Target, a multi-ubiquitin domain-containing protein from Pseudomonadota (possibly a single domain of it): MTNAAQHATKIVLNLDEIEVHQEKLTYAQLVHLAYPQDPPADTSDFIYTITITYPDGESLSLARGDKPVPVKEGMVCHVRKTGRS

Starting antibody Fv: VH: EVQLQESGPSLVKPSQTLSLTCSVTGDSVDSSFWSWIRKFPGNKLEYMGYITKSGTAFYHPSLKSRISITRDTSKNQYYLQLNSVTTEDTATYYCARIALPYWGQGTSVTVSS VL: DIVLTQSPATLSVTPGDSVSLSCRASQSIDDILHWYQQKSHESPRLLIKYASERLSGIPSRFSGSGSGTDFTLSINSVETEDFGMYFCQQTYSSRLTFGGGTKLEIK

Backbone model:
């Protein structure tokens, strides 16, 4: 196994430190990381709100269908169930 | 179980540098994100900054010109340096892990002539 | 910065009373509001995360509610070990802030 392009990056998700190997994360991937027992987010009745704050202070929201977000060490993610469709 | 213990001087003179140590057990200082928080007289809490797994530090903008957070992985410790202190820096200082926060017991620091 | 205003500053009660502590944010922070307890000479202890999620090991007499700007920590039937300071904290923005605290004391 070559390790040239894959690194474990530690991030904060819902007040927990987790390691991820992706360079970018989608809405569905972040929902799965936060709620691994929930059905896939792209087909779910639940509405998830995702807020991401990067270590340099930049913040963004991520919605279903948005472009994947870059993973940076120490980024803080909040993935919350905020409704049901 | 993660445990954190602050240590350092209890009295510092104005214009000097406050230096504090946090000793960590139950986790590696280079495996997690570690912060400094202080509580002023009157119970107001202020988040000061943190150090990442890679050793990069990020600071509250109000302190950025005089704060430094560093670590020593061989001792499993991380440090606060706060330069040019005044009596307004008198507080109880806590070290804490960011996620599912574990807090140290705190160390009281008085800045006085 | 997001200002968190806690009220009342002091709440004097007899064990067995039920109380509510308020935290109001200067802007909407969704449910990204956490409650800490700090007893004398101890470090803060996280009680409630995300406005209403009680941490494991926290007694069920503690509960939290609210979203947006107005949040409440409720203690049903206060016990003697509950006296101390209570702080709210927001982690909605990268510039984390705390409320000024509510002191819960014996009447």
């Amino acid at each position: 196994m070559t390790n040239a392009a894959q690194h474990a990056t530690k991030i904060v998700l819902n007040l927990d430190e987790i390691e991820v190997h992706q360079e970018k994360l989608t809405y569905a991937q972040l929902v799965h990381l936060a709620y691994p027992q929930d059905p896939p987010a792209d087909t779910s009745d639940f509405i998830y709100t995702i807020t991401i704050t990067y270590p340099d202070g930049e913040s963004l929201s991520l919605a279903r269908g948005d472009k994947p977000v870059p993973v940076k060490e120490g980024m803080v993610c909040h993935v919350r169930k905020t409704g049901r469709s | 179980e993660v445990q954190l213990q602050e240590s350092g001087p209890s009295l510092v003179k104005p214009s000097q540098t406050l230096s504090l140590t946090c000793s960590v057990t139950g986790d590696s200082v280079d495996s997690s994100f570690w912060s400094w928080i202080r509580k002023f007289p009157g119970n107001k809490l202020e988040y000061m900054g943190y150090i990442t797994k890679s050793g990069t530090a990020f600071y509250h903008p109000s302190l950025k010109s005089r704060i430094s957070i560093t670590r020593d992985t061989s001792k499993n410790q991380y440090y606060l340096q706060l330069n040019s202190v005044t009596t307004e820096d008198t507080a109880t200082y806590y070290c804490a892990r960011i996620a599912l926060p574990y807090w140290g017991q705190g160390t009281s620091v008085t800045v006085s002539s | 910065d997001i200002v968190l205003t806690q009220s009342p500053a002091t709440l004097s009660v007899t064990p067995g009373d039920s109380v509510s502590l308020s935290c109001r944010a200067s802007q909407s922070i969704d449910d990204i509001l956490h409650w800490y307890q700090q007893k004398s000479h101890e470090s803060p202890r996280l009680l409630i995360k995300y406005a209403s999620e009680r941490l494991s090991g926290i007694p069920s007499r503690f509960s939290g509610s609210g979203s947006g700007t107005d949040f409440t920590l409720s203690i049903n039937s206060v016990e003697t070990e509950d006296f101390g300071m209570y702080f709210c904290q927001q982690t909605y923005s990268s510039r984390l802030t705390f409320g000024g605290g509510t002191k819960l004391e014996i009447k």

The site on the target includes strand residues Lys10 to Val12, Asp16, Glu17, Thr51, Thr53, Val76, His78 and Arg80, and loop residues Asn14, Leu15, Pro55, Glu73 and Gly74. Antibody residues are marked VH or VL and numbered sequentially along each chain; unmarked residues belong to the target. All structures and effects on binding are computed, and none has been tested experimentally.

Each candidate is compared with the working design, the best one so far.

## Candidate 1: VL 92

Q: In CDR-L3, VL Tyr92 only grazes Thr51 and Thr53. What does VL p.Tyr92Gln do?

A: It is predicted to destabilize the complex and is set aside. The glutamine forms a backbone hydrogen bond to Thr53, and VL Tyr50 and VL Thr91 gain hydrogen bonds too. These gains do not explain the decline; the ring may matter more than its light contact suggests.

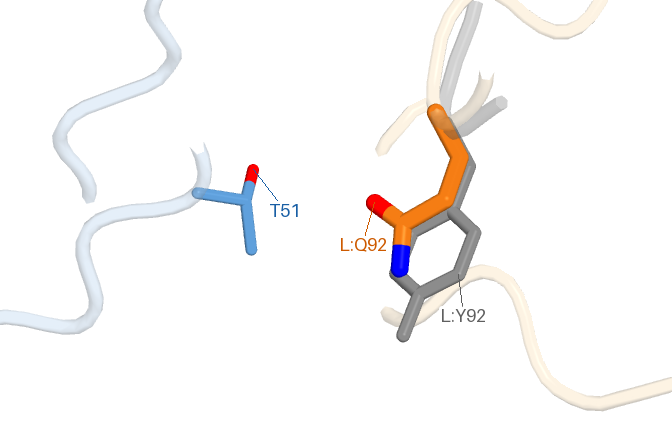
VL p.Tyr92Gln near Thr51, with the old side chain gray, the new one orange and target residues blue. Only one of the repeated predictions is pictured each time, with dashes for its possible hydrogen bonds; a bond that most other predictions lack is treated as absent in the text.

## Candidate 2: VH 32

Q: VH Ser32 of CDR-H1 hydrogen-bonds to Glu17. How does VH p.Ser32Leu fare?

A: The mutation is predicted to be neutral and is not kept. Leucine rests against Glu17, while VH Leu100 loses its backbone bond to Leu15. Added packing may offset the lost polar contacts.

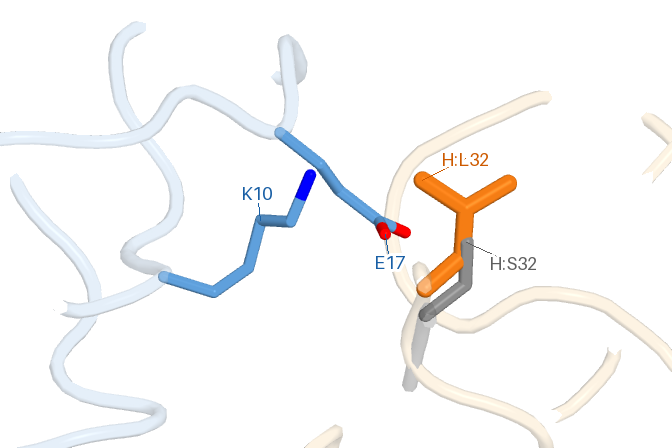
VH p.Ser32Leu with Lys10 and Glu17.

## Candidate 3: VL 32

Q: VL Ile32 of CDR-L1 lies against His78. What follows from VL p.Ile32Glu?

A: This candidate is far less likely to bind, by the model, and is dropped. It finds no reliable placement on the target. Despite the nearby Arg80, stripping water from a carboxylate probably costs too much in this packed spot.

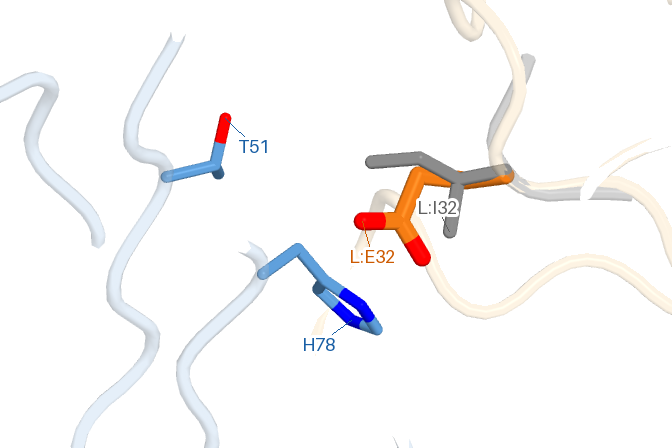
VL p.Ile32Glu laid onto the earlier design's pose, with Thr51 and His78.

## Candidate 4: VL 50

Q: In CDR-L2, VL Tyr50 contacts Asn14, Leu15, His78 and Arg80, and hydrogen-bonds to His78. What is the effect of VL p.Tyr50Ile?

A: It is predicted to be strongly deleterious and is discarded. The model cannot settle on a binding arrangement. Isoleucine has neither the broad ring nor the hydroxyl, so it presumably cannot span this patch.

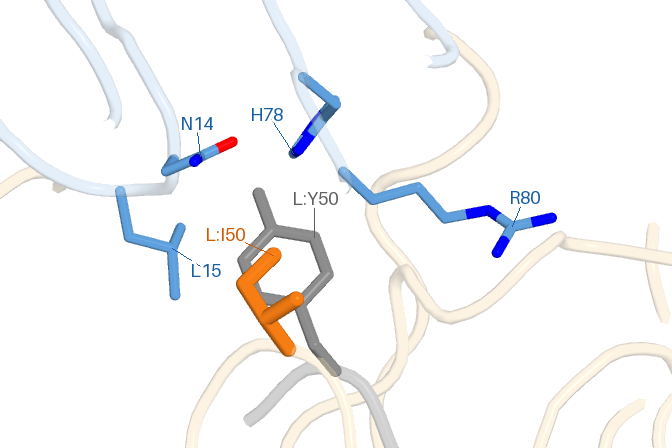
VL p.Tyr50Ile with Asn14, Leu15, His78 and Arg80.

## Candidate 5: VH 53

Q: VH Lys53 of CDR-H2 leans on Lys10, forms a salt bridge with Glu19 and makes a backbone hydrogen bond to Glu73. What comes of VH p.Lys53Val?

A: The swap is predicted to be harmless, and the working design stands. Valine keeps the Lys10 contact and the backbone bond but gives up the salt bridge. That bridge may be worth little, particularly as it puts a positive charge beside Lys10.

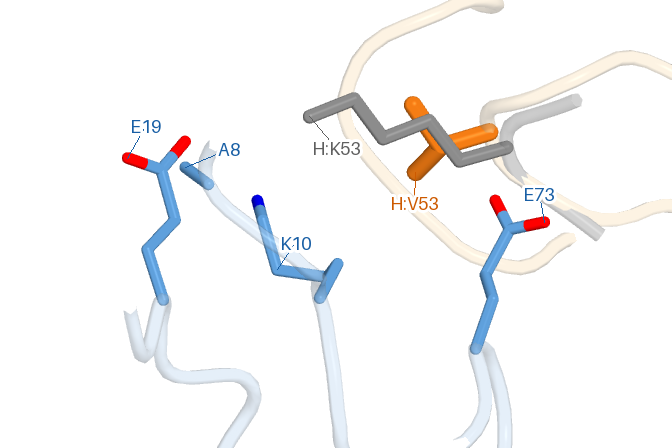
VH p.Lys53Val with Ala8, Lys10, Glu19 and Glu73.

## Candidate 6: VH 33

Q: In CDR-H1, VH Phe33 nestles among Lys10, Ile11, Val12, Glu17, Glu73 and Gly74, with a backbone hydrogen bond to Glu17. How does VH p.Phe33Tyr compare?

A: It is far inferior by the score and is rejected. No trustworthy complex emerges. Tyrosine adds only a hydroxyl, which suggests that the pocket lacks either room or a polar partner for it.

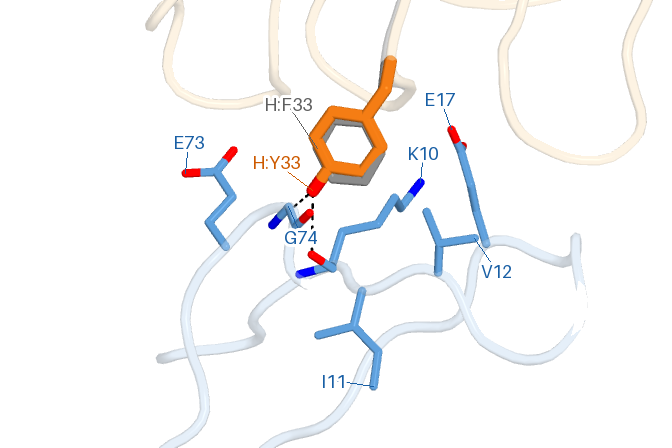
VH p.Phe33Tyr with Lys10, Ile11, Val12, Glu17, Glu73 and Gly74.

## Candidate 7: VH 53

Q: VH Lys53 still engages Lys10, Glu19 and Glu73. What does VH p.Lys53Pro do?

A: It is predicted to stabilize the complex and becomes the working design. Proline fits against Lys10 and Glu73, and VH Thr52 gains a hydrogen bond to Glu73. The salt bridge and backbone bond at this position disappear, as do the contacts of VH Phe33 with Ile11 and VL Ser94 with Thr53. Since valine brings no gain, proline's rigid ring probably helps by shaping the loop around Glu73.

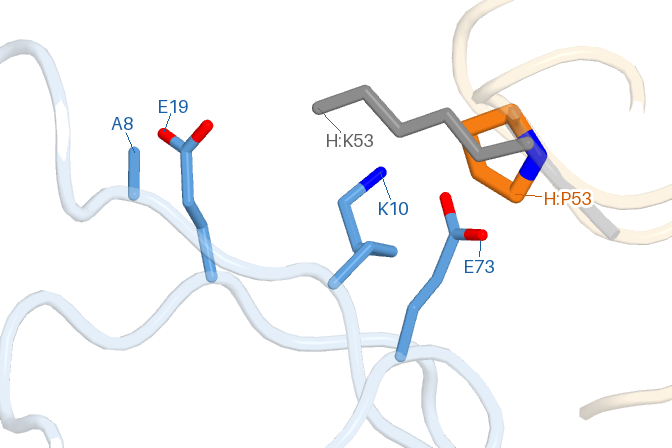
VH p.Lys53Pro with Ala8, Lys10, Glu19 and Glu73.

## Candidate 8: VH 100

Q: In CDR-H3, VH Leu100 touches Leu15, and their backbones share a hydrogen bond. How does VH p.Leu100Lys fare?

A: The mutation is predicted to be beneficial and is carried forward. Lysine preserves the backbone bond, lies along Asp16 and forms a salt bridge with it. This charge pairing apparently outweighs the costs around Glu17, which loses contact with VH Phe33 and comes close to the like-charged VH Asp27.

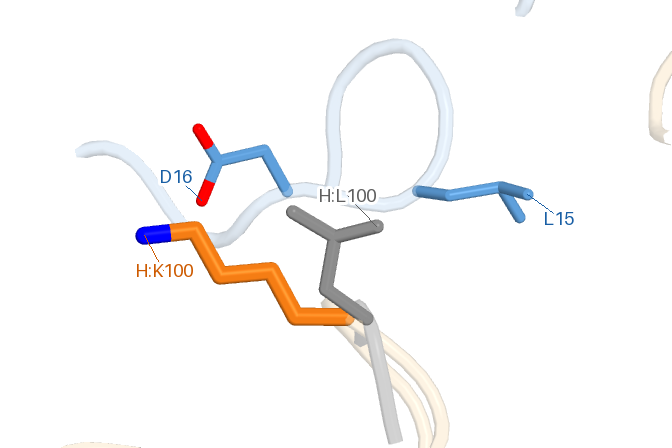
VH p.Leu100Lys with Leu15 and Asp16.

## Candidate 9: VL 96

Q: VL Leu96 of CDR-L3 has no consistent contact with the target. What follows from VL p.Leu96Trp?

A: The candidate is more likely to bind, by the model, and takes over as the working design. Tryptophan reaches Val76, and VL Ser94 settles against Thr53 and Gly57, although VL Ile32 leaves Thr51 and VL Tyr92 loses a backbone bond to Thr53. The large ring likely fills a hydrophobic gap that leucine leaves open.

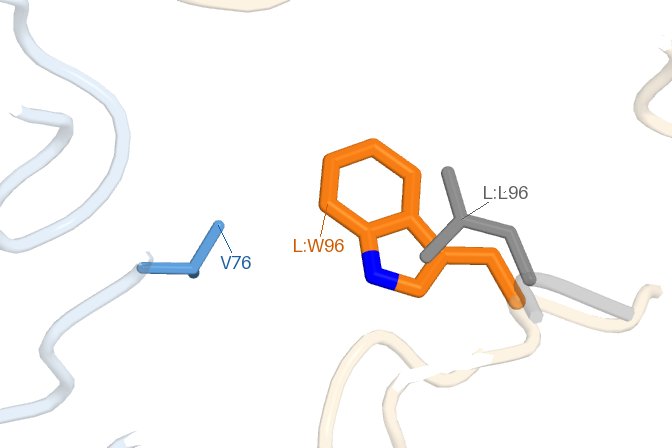
VL p.Leu96Trp with Val76.

## Candidate 10: VH 50

Q: In CDR-H2, VH Tyr50 just brushes Pro55 and Gly74. What is the effect of VH p.Tyr50Phe?

A: It is about level by the score and is not adopted. Phenylalanine still skims Pro55, so the hydroxyl seems to contribute little.

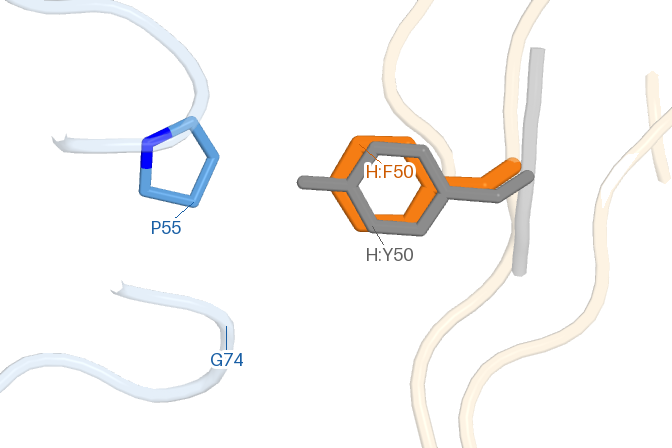
VH p.Tyr50Phe with Pro55 and Gly74.

## Candidate 11: VL 32

Q: VL Ile32 still rests on His78. What comes of VL p.Ile32Leu?

A: The change is predicted to be neutral, so isoleucine stays. Leucine touches Thr51, His78 and Arg80. Elsewhere, VH Ala99 meets Val12 and VL Thr91 adds a hydrogen bond to His78, but VL His34 leaves Leu15. Together with the glutamate result, this suggests that nonpolar character matters more here than exact branching.

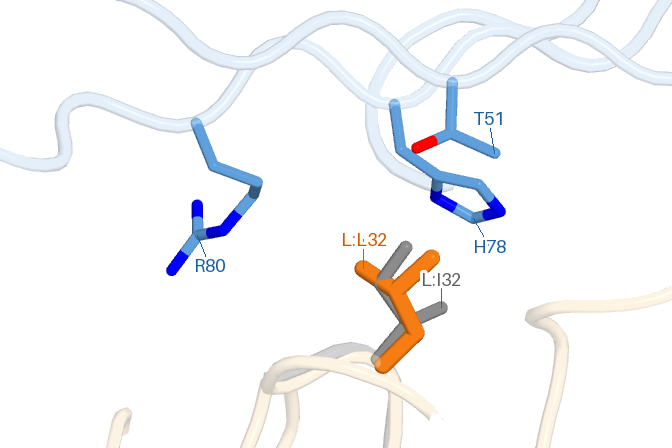
VL p.Ile32Leu with Thr51, His78 and Arg80.

## Candidate 12: VH 31

Q: VH Ser31 of CDR-H1 hydrogen-bonds to Lys10 through its backbone. How does VH p.Ser31Val compare?

A: It is predicted to be harmless, and the working design is unchanged. Valine makes the same bond, as expected for a contact that needs no particular side chain.

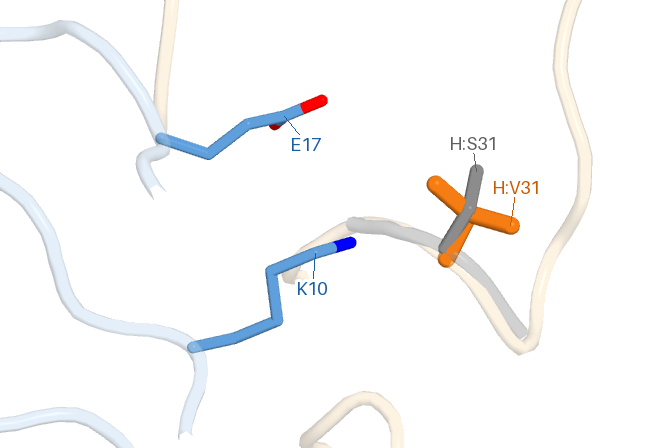
VH p.Ser31Val with Lys10 and Glu17.

## Candidate 13: VL 94

Q: In CDR-L3, VL Ser94 sits against Thr53 and Gly57. What does VL p.Ser94Ala do?

A: Predicted stability hardly moves, and serine is retained. Alanine keeps the same contacts, implying that a small side chain suffices without a hydroxyl.

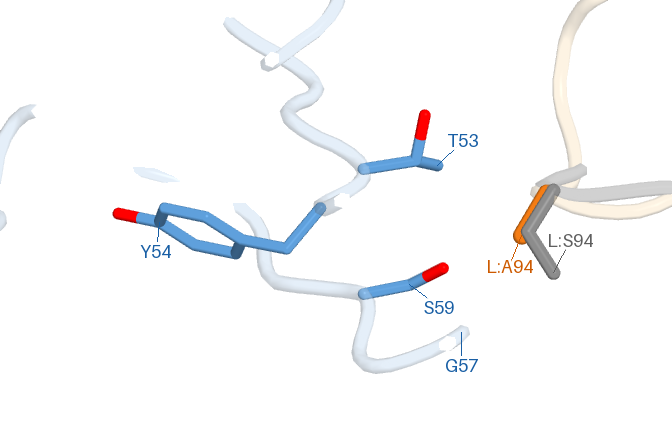
VL p.Ser94Ala with Thr53, Tyr54, Gly57 and Ser59.

## Candidate 14: VL 50

Q: VL Tyr50 still covers Asn14, Leu15, His78 and Arg80. How does VL p.Tyr50Ala fare?

A: It is predicted to be very harmful and is dropped. Alanine scarcely reaches Arg80. The VL Glu53 salt bridge to Arg80, the VL Thr91 backbone bond to His78 and the VL Ser94 contact with Thr53 also vanish. New hydrogen bonds from VL Lys49 to Asn14 and VL Tyr92 to Thr53 do not compensate. The tyrosine appears to anchor its neighbors too.

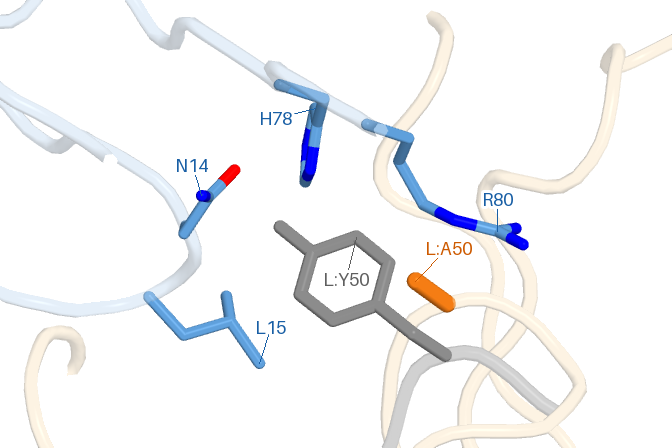
VL p.Tyr50Ala with Asn14, Leu15, His78 and Arg80.

## Candidate 15: VL 92

Q: In the working design, VL Tyr92 now lies against Thr51. What follows from VL p.Tyr92Thr?

A: This candidate is inferior by the score and is not kept. Threonine trades the Thr51 contact for a backbone bond to Thr53, and VL Ser94 pulls away from Thr53 and Gly57. As with glutamine, that bond seems a poor substitute for the ring, which may help position the loop.

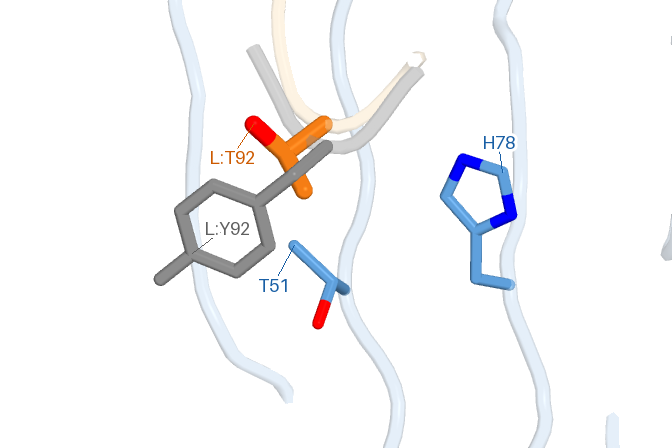
VL p.Tyr92Thr with Thr51 and His78.

## Candidate 16: VH 53

Q: VH Pro53 fits against Lys10 and Glu73. What is the effect of VH p.Pro53Asn?

A: It is predicted to be deleterious, so proline stays. Asparagine touches only Lys10. VH Phe33 loses Ile11 and Glu73, and VH Ser54 loses its backbone bond to Glu73. New contacts, including hydrogen bonds from VH Tyr50 to Gly74 and VH Thr56 to Glu73, fall short. Without proline, the loop probably shifts to a poorer fit.

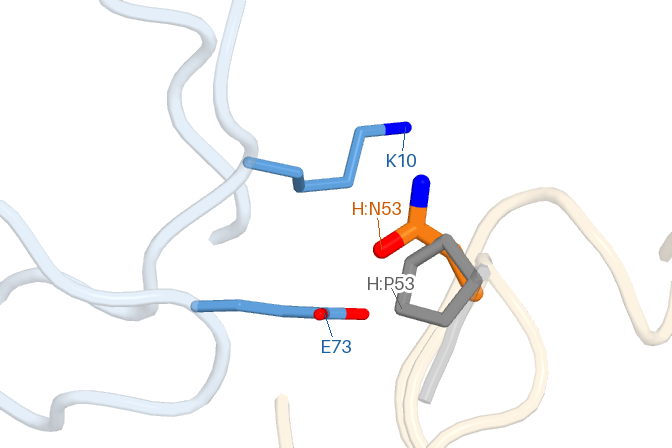
VH p.Pro53Asn with Lys10 and Glu73.

## The resulting design

The best design is candidate 9, which combines VH p.Lys53Pro/p.Leu100Lys with VL p.Leu96Trp. It is far superior to the start by the score, and its interface is modeled with confidence.

Final sequence: VH: EVQLQESGPSLVKPSQTLSLTCSVTGDSVDSSFWSWIRKFPGNKLEYMGYITPSGTAFYHPSLKSRISITRDTSKNQYYLQLNSVTTEDTATYYCARIAKPYWGQGTSVTVSS VL: DIVLTQSPATLSVTPGDSVSLSCRASQSIDDILHWYQQKSHESPRLLIKYASERLSGIPSRFSGSGSGTDFTLSINSVETEDFGMYFCQQTYSSRWTFGGGTKLEIK

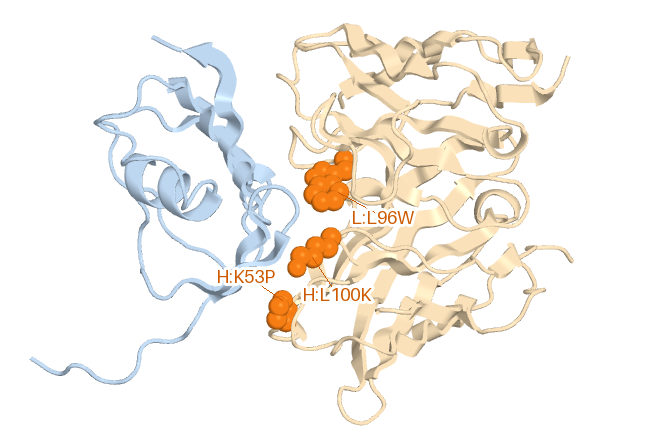
The whole final complex, with the target pale blue, the binder pale orange and side chains that differ from the start as orange spheres.

## What this target wants

The predictions favor two aromatic anchors: phenylalanine at VH 33, against Lys10 to Val12, Glu73 and Gly74, and tyrosine at VL 50, across Asn14, Leu15, His78 and Arg80. Around them, they favor proline at VH 53 beside Glu73, lysine at VH 100 paired with Asp16, tryptophan at VL 96 on Val76, tyrosine at VL 92 by Thr51, and isoleucine or leucine at VL 32 on His78. The modeled interface also retains salt bridges from VL Asp31 and VL Glu53 to Arg80, and hydrogen bonds from VH Thr52 and VH Ser54 to Glu73, though these positions are never varied.

VH 31, VH 32, VH 50 and VL 94 tolerate the substitutions tried. The predictions argue against a hydroxyl on VH Phe33, a negative charge at VL 32, asparagine in place of VH Pro53, and smaller, nonaromatic side chains at VL 50 or VL 92, even when new hydrogen bonds appear in exchange.